# Fitting a minibinder to a peptidase C39 domain

A surface that mixes exposed aromatic rings, charged side chains and open backbone groups poses a chemical problem: a binder must cover the rings while compensating any polar group it strips of water. Here that surface belongs to a peptidase C39 domain-containing protein from Acetivibrio, and the binder has 69 residues, with three helices and a trailing loop. All structures and binding effects below are computed, and none is measured.

Target sequence: MQSTGSTCGPSALATIFNYYGISKSEEEIARASFSSSSGTENWYLIRYAEKNGLKTEVSYKNSLEDVPVPSIIGTFINGRIGHFITILGKEGDRFVVGDPLKGKLLLTEKEFNKYYTFSNFVLYIKKPGA

Starting binder: MKGMTLEEKKEKGLEIFRKARDSDDEKIAQENLRKFKDFILELSDEEFKELIKFLRKKYNGPKLGFRFN

The two are predicted to dock like this:
């Protein structure tokens, strides 16, 4: 879960580290990622992940169905606010979403699109040696 | 690395970033997105901060890596 309004990126990344059983806190990622009051840029998250034992693959995808698991994806909420969330799984026509602001959600694409607009940015995060 | 100045690194980073974010050709955009990731991993922390600051001056929007639809 996100602890401040400016830490959605670090929170999402912490979720992915924990997905892989690696203990990293939102706070230590935010500190190392030079987060500001306006949040953390995509590229800081990538550098942190690669320096701390994970591999990354960046892409633009046109559909949520094309997003590999696990990924951090960029979204817009309320039409304008940049926000990072995680895609942690796919179950039939539903996505397992980790949202730093809302927690864990299980959403169809239609339900997803009621609140989020996909920015097409995908940060796929892989464990080394996998 | 390679003897490039910070200003040369900022201009090279901008060139790659522009092709990733702004290209109408998806293959060019994807290739330059990967290139940009590789490029920023080669920078020092200070050089990286300066590049991001430089790019923020040139691009509006909530996050540098996002596309608007």

Each variant is compared with the baseline, the best design so far. Replacements carry forward only where stated.

## 1. A20M

Binder Ala20, in helix 1, grazes target Tyr60. Given A20M, the model expects unaltered binding. Methionine reaches target Trp43 while the binder's trailing loop loses contacts with target Ser38 and Tyr60, so gains and losses may cancel.

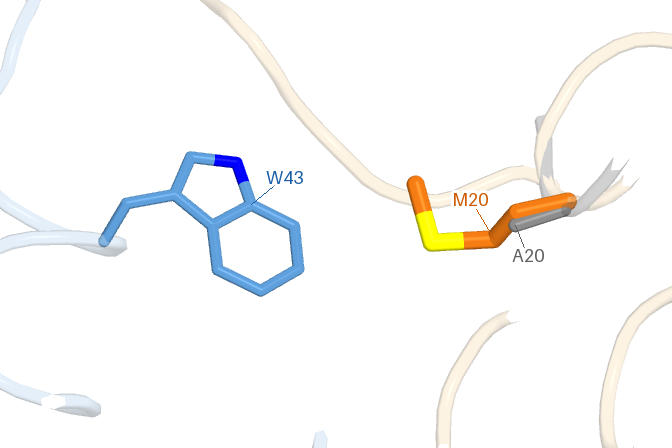
A20M beside target Trp43, with the old side chain overlaid in gray, the new one orange and the target blue. Each close-up shows one of several predicted models, with close polar atoms joined by dashes; the text counts only contacts that most of the models share.

## 2. F36L+G65Y

Binder Phe36, in helix 2, rests on target Trp43, and the backbone of loop residue Gly65 hydrogen-bonds to target Asn42. This variant shows no change in predicted affinity. Leucine keeps the Trp43 contact, while tyrosine trades the hydrogen bond for packing against target Asn42, Trp43, Phe84 and Phe121, apparently without net benefit.

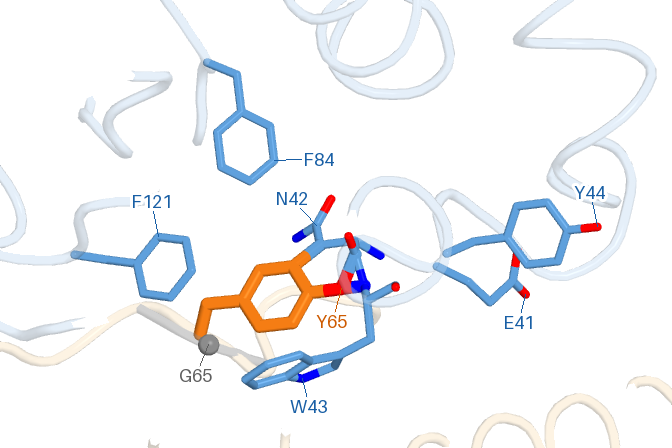
G65Y among target Asn42, Trp43, Phe84 and Phe121.

## 3. R67T

Binder Arg67, in the trailing loop, lies against target Tyr60. Built into the baseline, R67T is predicted to preserve binding. The binder shifts, and threonine touches target Thr40 and hydrogen-bonds to target Glu41. The loop may have several comparable resting places.

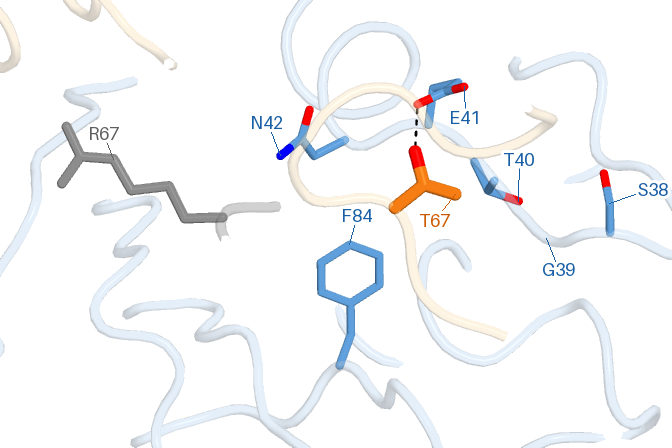
R67T near target Thr40 and Glu41, with the old binder overlaid.

## 4. Q30N

Binder Gln30, in helix 2, touches target Tyr60 and hydrogen-bonds to its backbone. Given Q30N, the model expects improved binding, and this becomes the baseline. Asparagine keeps the bond and rests against target Ser59, while the backbone of binder Gly65 gains a hydrogen bond to Tyr60. An amide shorter by one methylene may let the helix settle better against this strand.

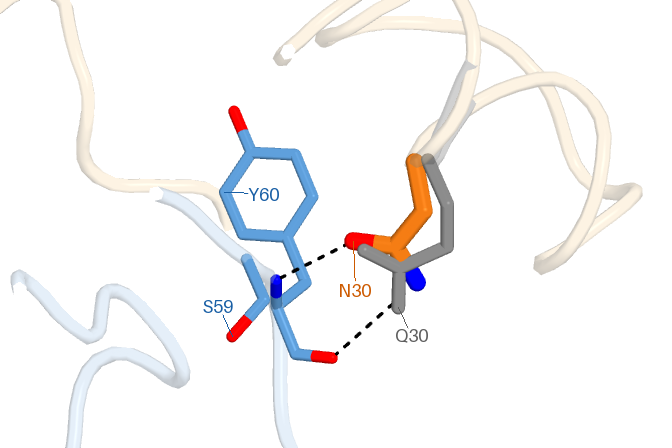
Q30N beside target Ser59 and Tyr60.

## 5. F39L+S44T

Binder Phe39, in helix 2, has no lasting target contact, and Ser44, in the following loop, only brushes target Arg47. Computed affinity does not change. Leucine and threonine remain just as peripheral, which probably explains the tolerance.

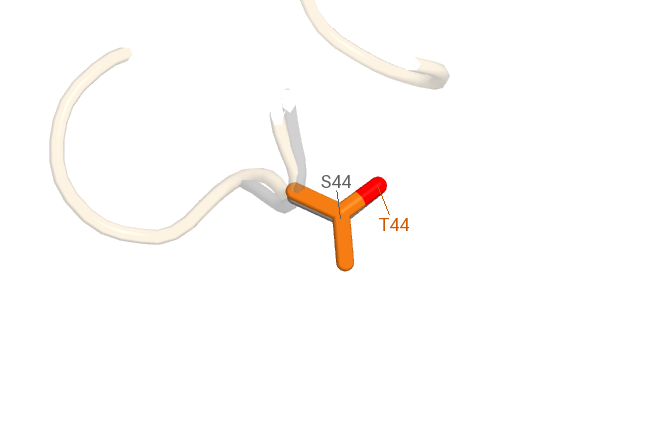
S44T, with no target residue near enough to draw.

## 6. A20W

Binder Ala20 sits at the edge of contact with target Tyr60. Introduced into the baseline, A20W loosens predicted binding. The indole meets target Trp43 and hydrogen-bonds to Tyr60, but the binder moves, losing its Asn30 bond to Tyr60 and contacts from its Ile52 and Pro62. Since methionine is tolerated here, the larger, rigid ring may be what displaces it.

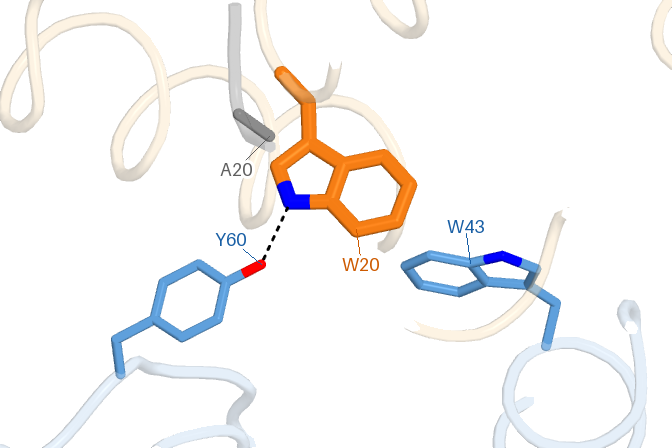
A20W with target Trp43 and Tyr60.

## 7. F68M

Binder Phe68, near the chain's end, leans on target Phe76. Given F68M, binding is expected to stay much the same. Methionine keeps that contact, suggesting that a ring is unnecessary, although binder Lys63 loses its hydrogen bond to target Ser38.

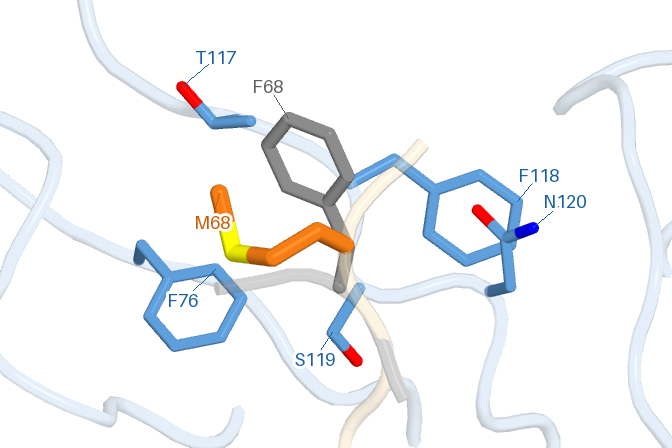
F68M near target Phe76 and Ser119.

## 8. F36K+F48V

Binder Phe36 touches target Trp43, while Phe48, in helix 3, covers target Trp43, Tyr44 and Arg47. This variant shows a large loss in predicted affinity. Lysine only skims Asn42 and Trp43 on the target, and valine retains Tyr44 and Arg47 but not Trp43. The binder shifts, and its Leu33 also leaves Trp43. Uncovering the indole is a likely cause, though neither replacement is tested alone.

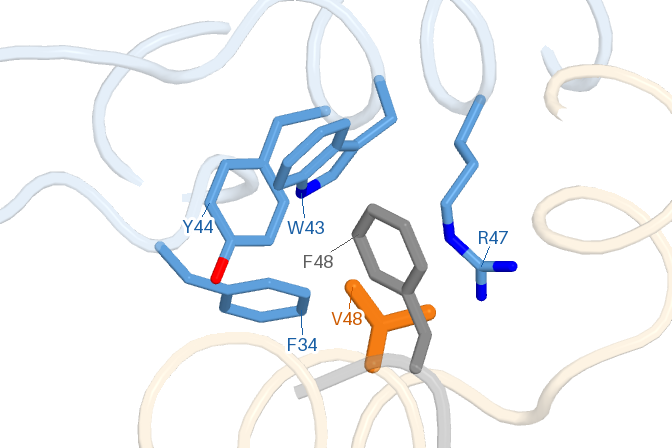
F48V facing target Phe34, Trp43, Tyr44 and Arg47.

## 9. L33W+P62Y

Binder Leu33, in helix 2, nestles among target Trp43, Val58, Ser59 and Tyr60, and loop residue Pro62 meets target Phe76 and Gly82. Together, the replacements greatly loosen modelled binding. Tryptophan keeps only Trp43 and Tyr60, and tyrosine finds no stable partner. The binder moves, separating its Lys37 from target Thr56 and Val58, and its Asp45 from target Lys51. Excess bulk at position 33 is plausible, but P62Y may contribute.

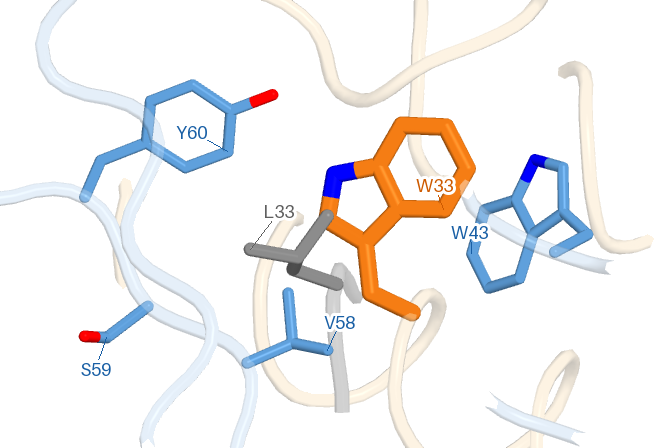
L33W among target Trp43, Val58, Ser59 and Tyr60.

## 10. R67H+F68L

Binder Arg67 touches target Tyr60 and pairs backbones with target Ser119, while binder Phe68 meets target Phe76. Given R67H+F68L, the model expects unaltered binding. The positions roughly swap partners: histidine takes target Phe76 and Gly82, and leucine takes Tyr60. This again suggests an adaptable loop.

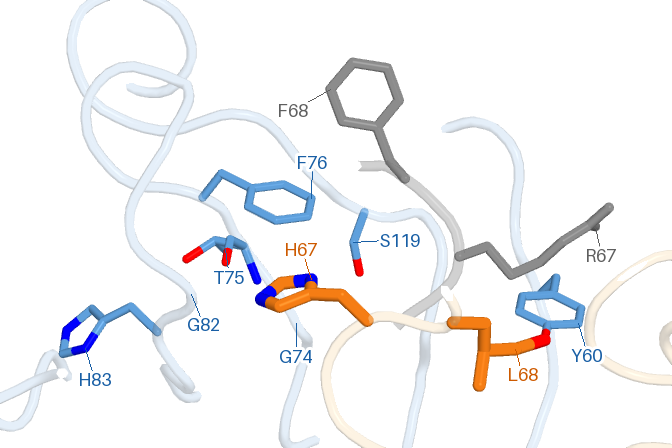
R67H+F68L near target Tyr60, Phe76 and Gly82, with the old binder overlaid.

## 11. L41G

Binder Leu41, late in helix 2, lies against target Arg47 and Glu50. Variant L41G shows no change in computed affinity. Glycine scarcely reaches Arg47, so leucine's packing on these charged residues probably contributes little.

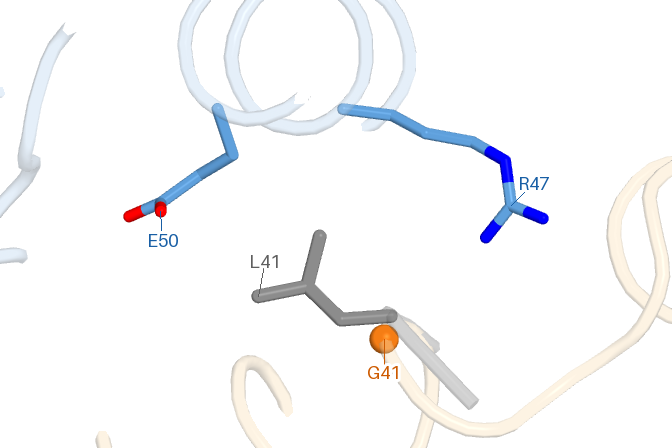
L41G opposite target Arg47 and Glu50.

## 12. N30F+D45Q

Binder Asn30 touches target Ser59 and bonds to the Tyr60 backbone, while binder Asp45, in helix 3, forms salt bridges with target Arg47 and Lys51. Placed in the baseline, the pair sharply weakens predicted binding. Phenylalanine cannot make the side-chain hydrogen bond and hardly meets the strand. Glutamine touches target Phe34 and hydrogen-bonds to Arg47, but lacks the charge for salt bridges. Either polar loss could be responsible.

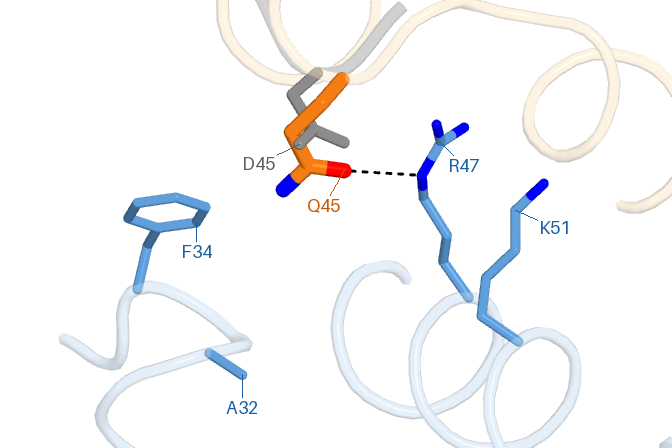
D45Q with target Phe34, Arg47 and Lys51.

## 13. P62K

Binder Pro62 rests on target Phe76 and Gly82. Given P62K, expected binding is unaltered. Lysine merely grazes target Glu41, and binder Lys63 leaves target Phe84, so these loop contacts appear dispensable.

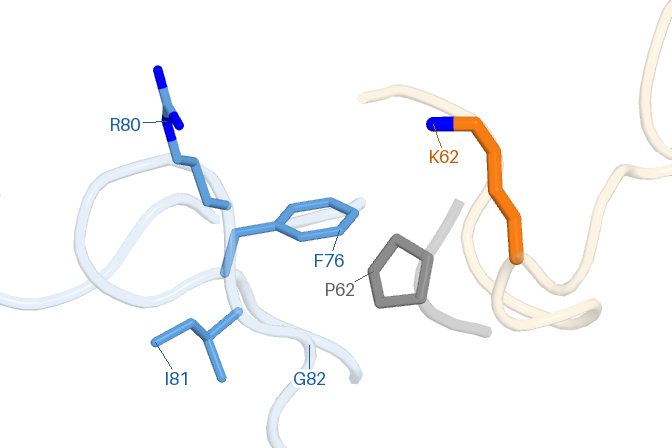
P62K near target Phe76 and Gly82.

## 14. I52M+L64Q

Binder Ile52, in helix 3, touches target Trp43 and Tyr44. Binder Leu64, in the loop, contacts target Glu41 and Trp43 and bonds to Glu41 through its own backbone. This variant gains predicted affinity and becomes the baseline.

Methionine keeps both rings and adds target Thr40. Glutamine relocates to target Gly74, Phe76, Gly82 and Phe84, hydrogen-bonding to the backbones of target Thr75 and His83. Methionine's reach or the amide's fit to exposed backbone could explain the gain, but their effects are not separated.

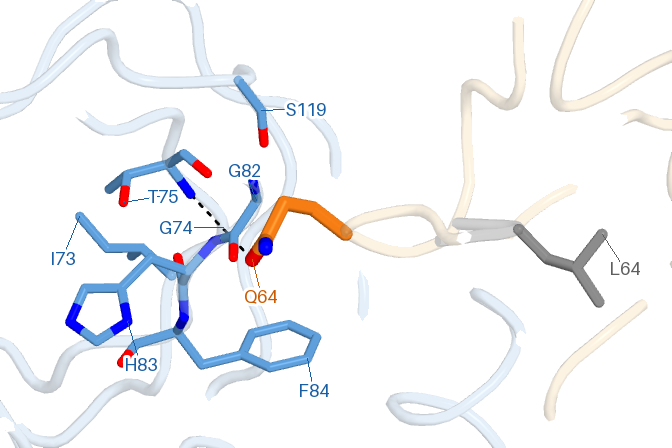
L64Q near target Gly74, Thr75, His83 and Phe84, with the old binder overlaid.

## 15. L33R+Q64R

Binder Leu33 now touches target Phe121 as well as Trp43, Val58, Ser59 and Tyr60, and binder Gln64 holds the target backbone at Thr75 and His83. The replacements are predicted to preserve binding. In a shifted pose, Arg33 keeps Trp43, Val58 and Tyr60, perhaps through its aliphatic stem, while Arg64 has no persistent partner. New packing of binder Lys37 on target Glu50 and binder Phe48 on target Phe34 may compensate, but the result cautions against crediting Gln64 alone for the preceding gain.

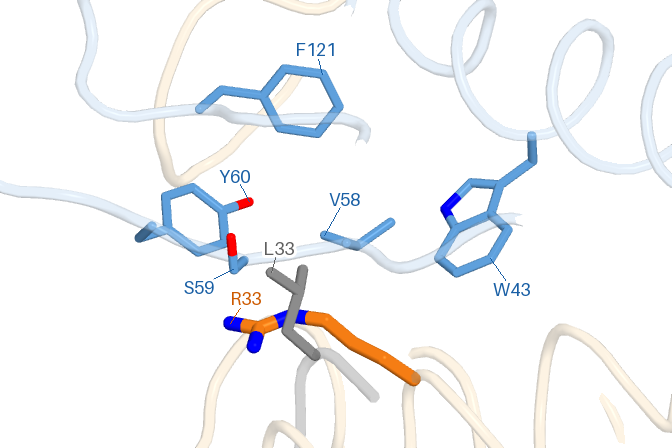
L33R among target Trp43, Val58, Tyr60 and Phe121.

## 16. F17I+L33R

Binder Phe17, in helix 1, touches target Trp43, and binder Leu33 spans that ring and the target strand around Val58. Given F17I+L33R, the model expects similar binding. The binder shifts, with isoleucine still on Trp43 and arginine on target Val58 and Tyr60. Flexible arginine may adapt where rigid tryptophan cannot.

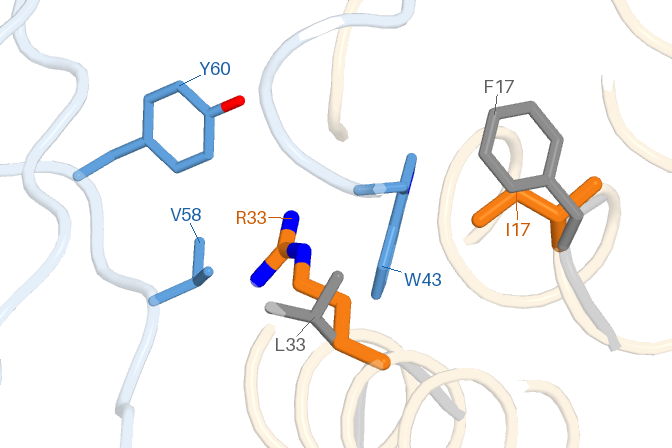
F17I+L33R around target Trp43, Val58 and Tyr60, with the old binder overlaid.

## 17. L41E+K63Y

Binder Leu41 meets target Arg47 and Glu50, and loop residue Lys63 touches target Gly39, pairing backbones with it. This variant loses computed affinity. The new glutamate lies near the like charge of Glu50, and binder Ile40 stops packing against Arg47 as the pose changes. Tyrosine contacts target Gly82 and Phe84, bonding to the Gly82 backbone. Because glycine is tolerated at position 41, repulsion is likelier than lost leucine packing, though K63Y may share the blame.

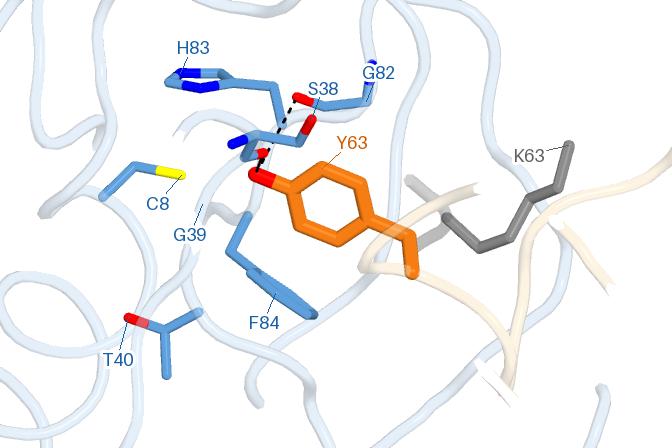
K63Y near target Gly39, Gly82 and Phe84.

## What the predictions favor

The best design is Q30N+I52M+L64Q. It is predicted to bind far better than the starting binder, and its interface is modelled with confidence.

Final binder: MKGMTLEEKKEKGLEIFRKARDSDDEKIANENLRKFKDFILELSDEEFKELMKFLRKKYNGPKQGFRFN

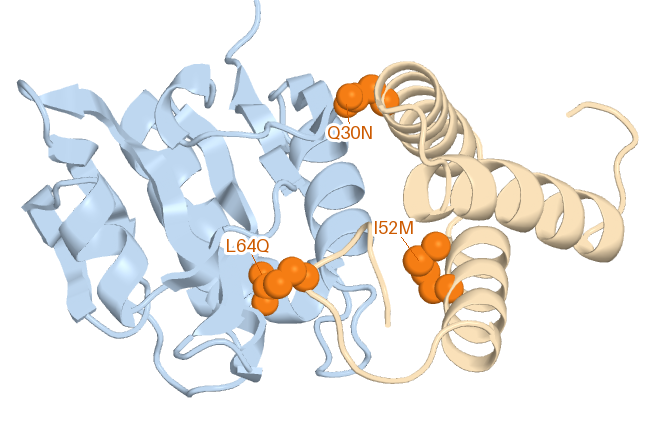
The final complex, with the target pale blue, the binder pale orange and the Q30N, I52M and L64Q side chains as orange spheres.

The predictions favor a hydrophobic cover over target Trp43 and Tyr44, supplied by binder Phe17, Leu33, Phe36, Ile40, Phe48 and Met52. Isoleucine at 17, leucine at 36 and even arginine at 33 are tolerated in the combinations tried.

Around that cover, they favor a short amide at binder position 30 for the target Tyr60 backbone. The best design also keeps acidic Asp45 facing target Arg47 and Lys51, and basic Lys37, never replaced, facing target Glu50 and Thr56. Methionine at 52 and glutamine at 64 are favored as a pair, while binder loop positions 62, 65, 67 and 68 accept other side chains.

They disfavor tryptophan at binder position 20. On the evidence of paired replacements only, they also argue against bulky rings at 30 and 33, stripping hydrophobic cover from 36 and 48, neutralizing 45, and placing an acid at 41 beside target Glu50.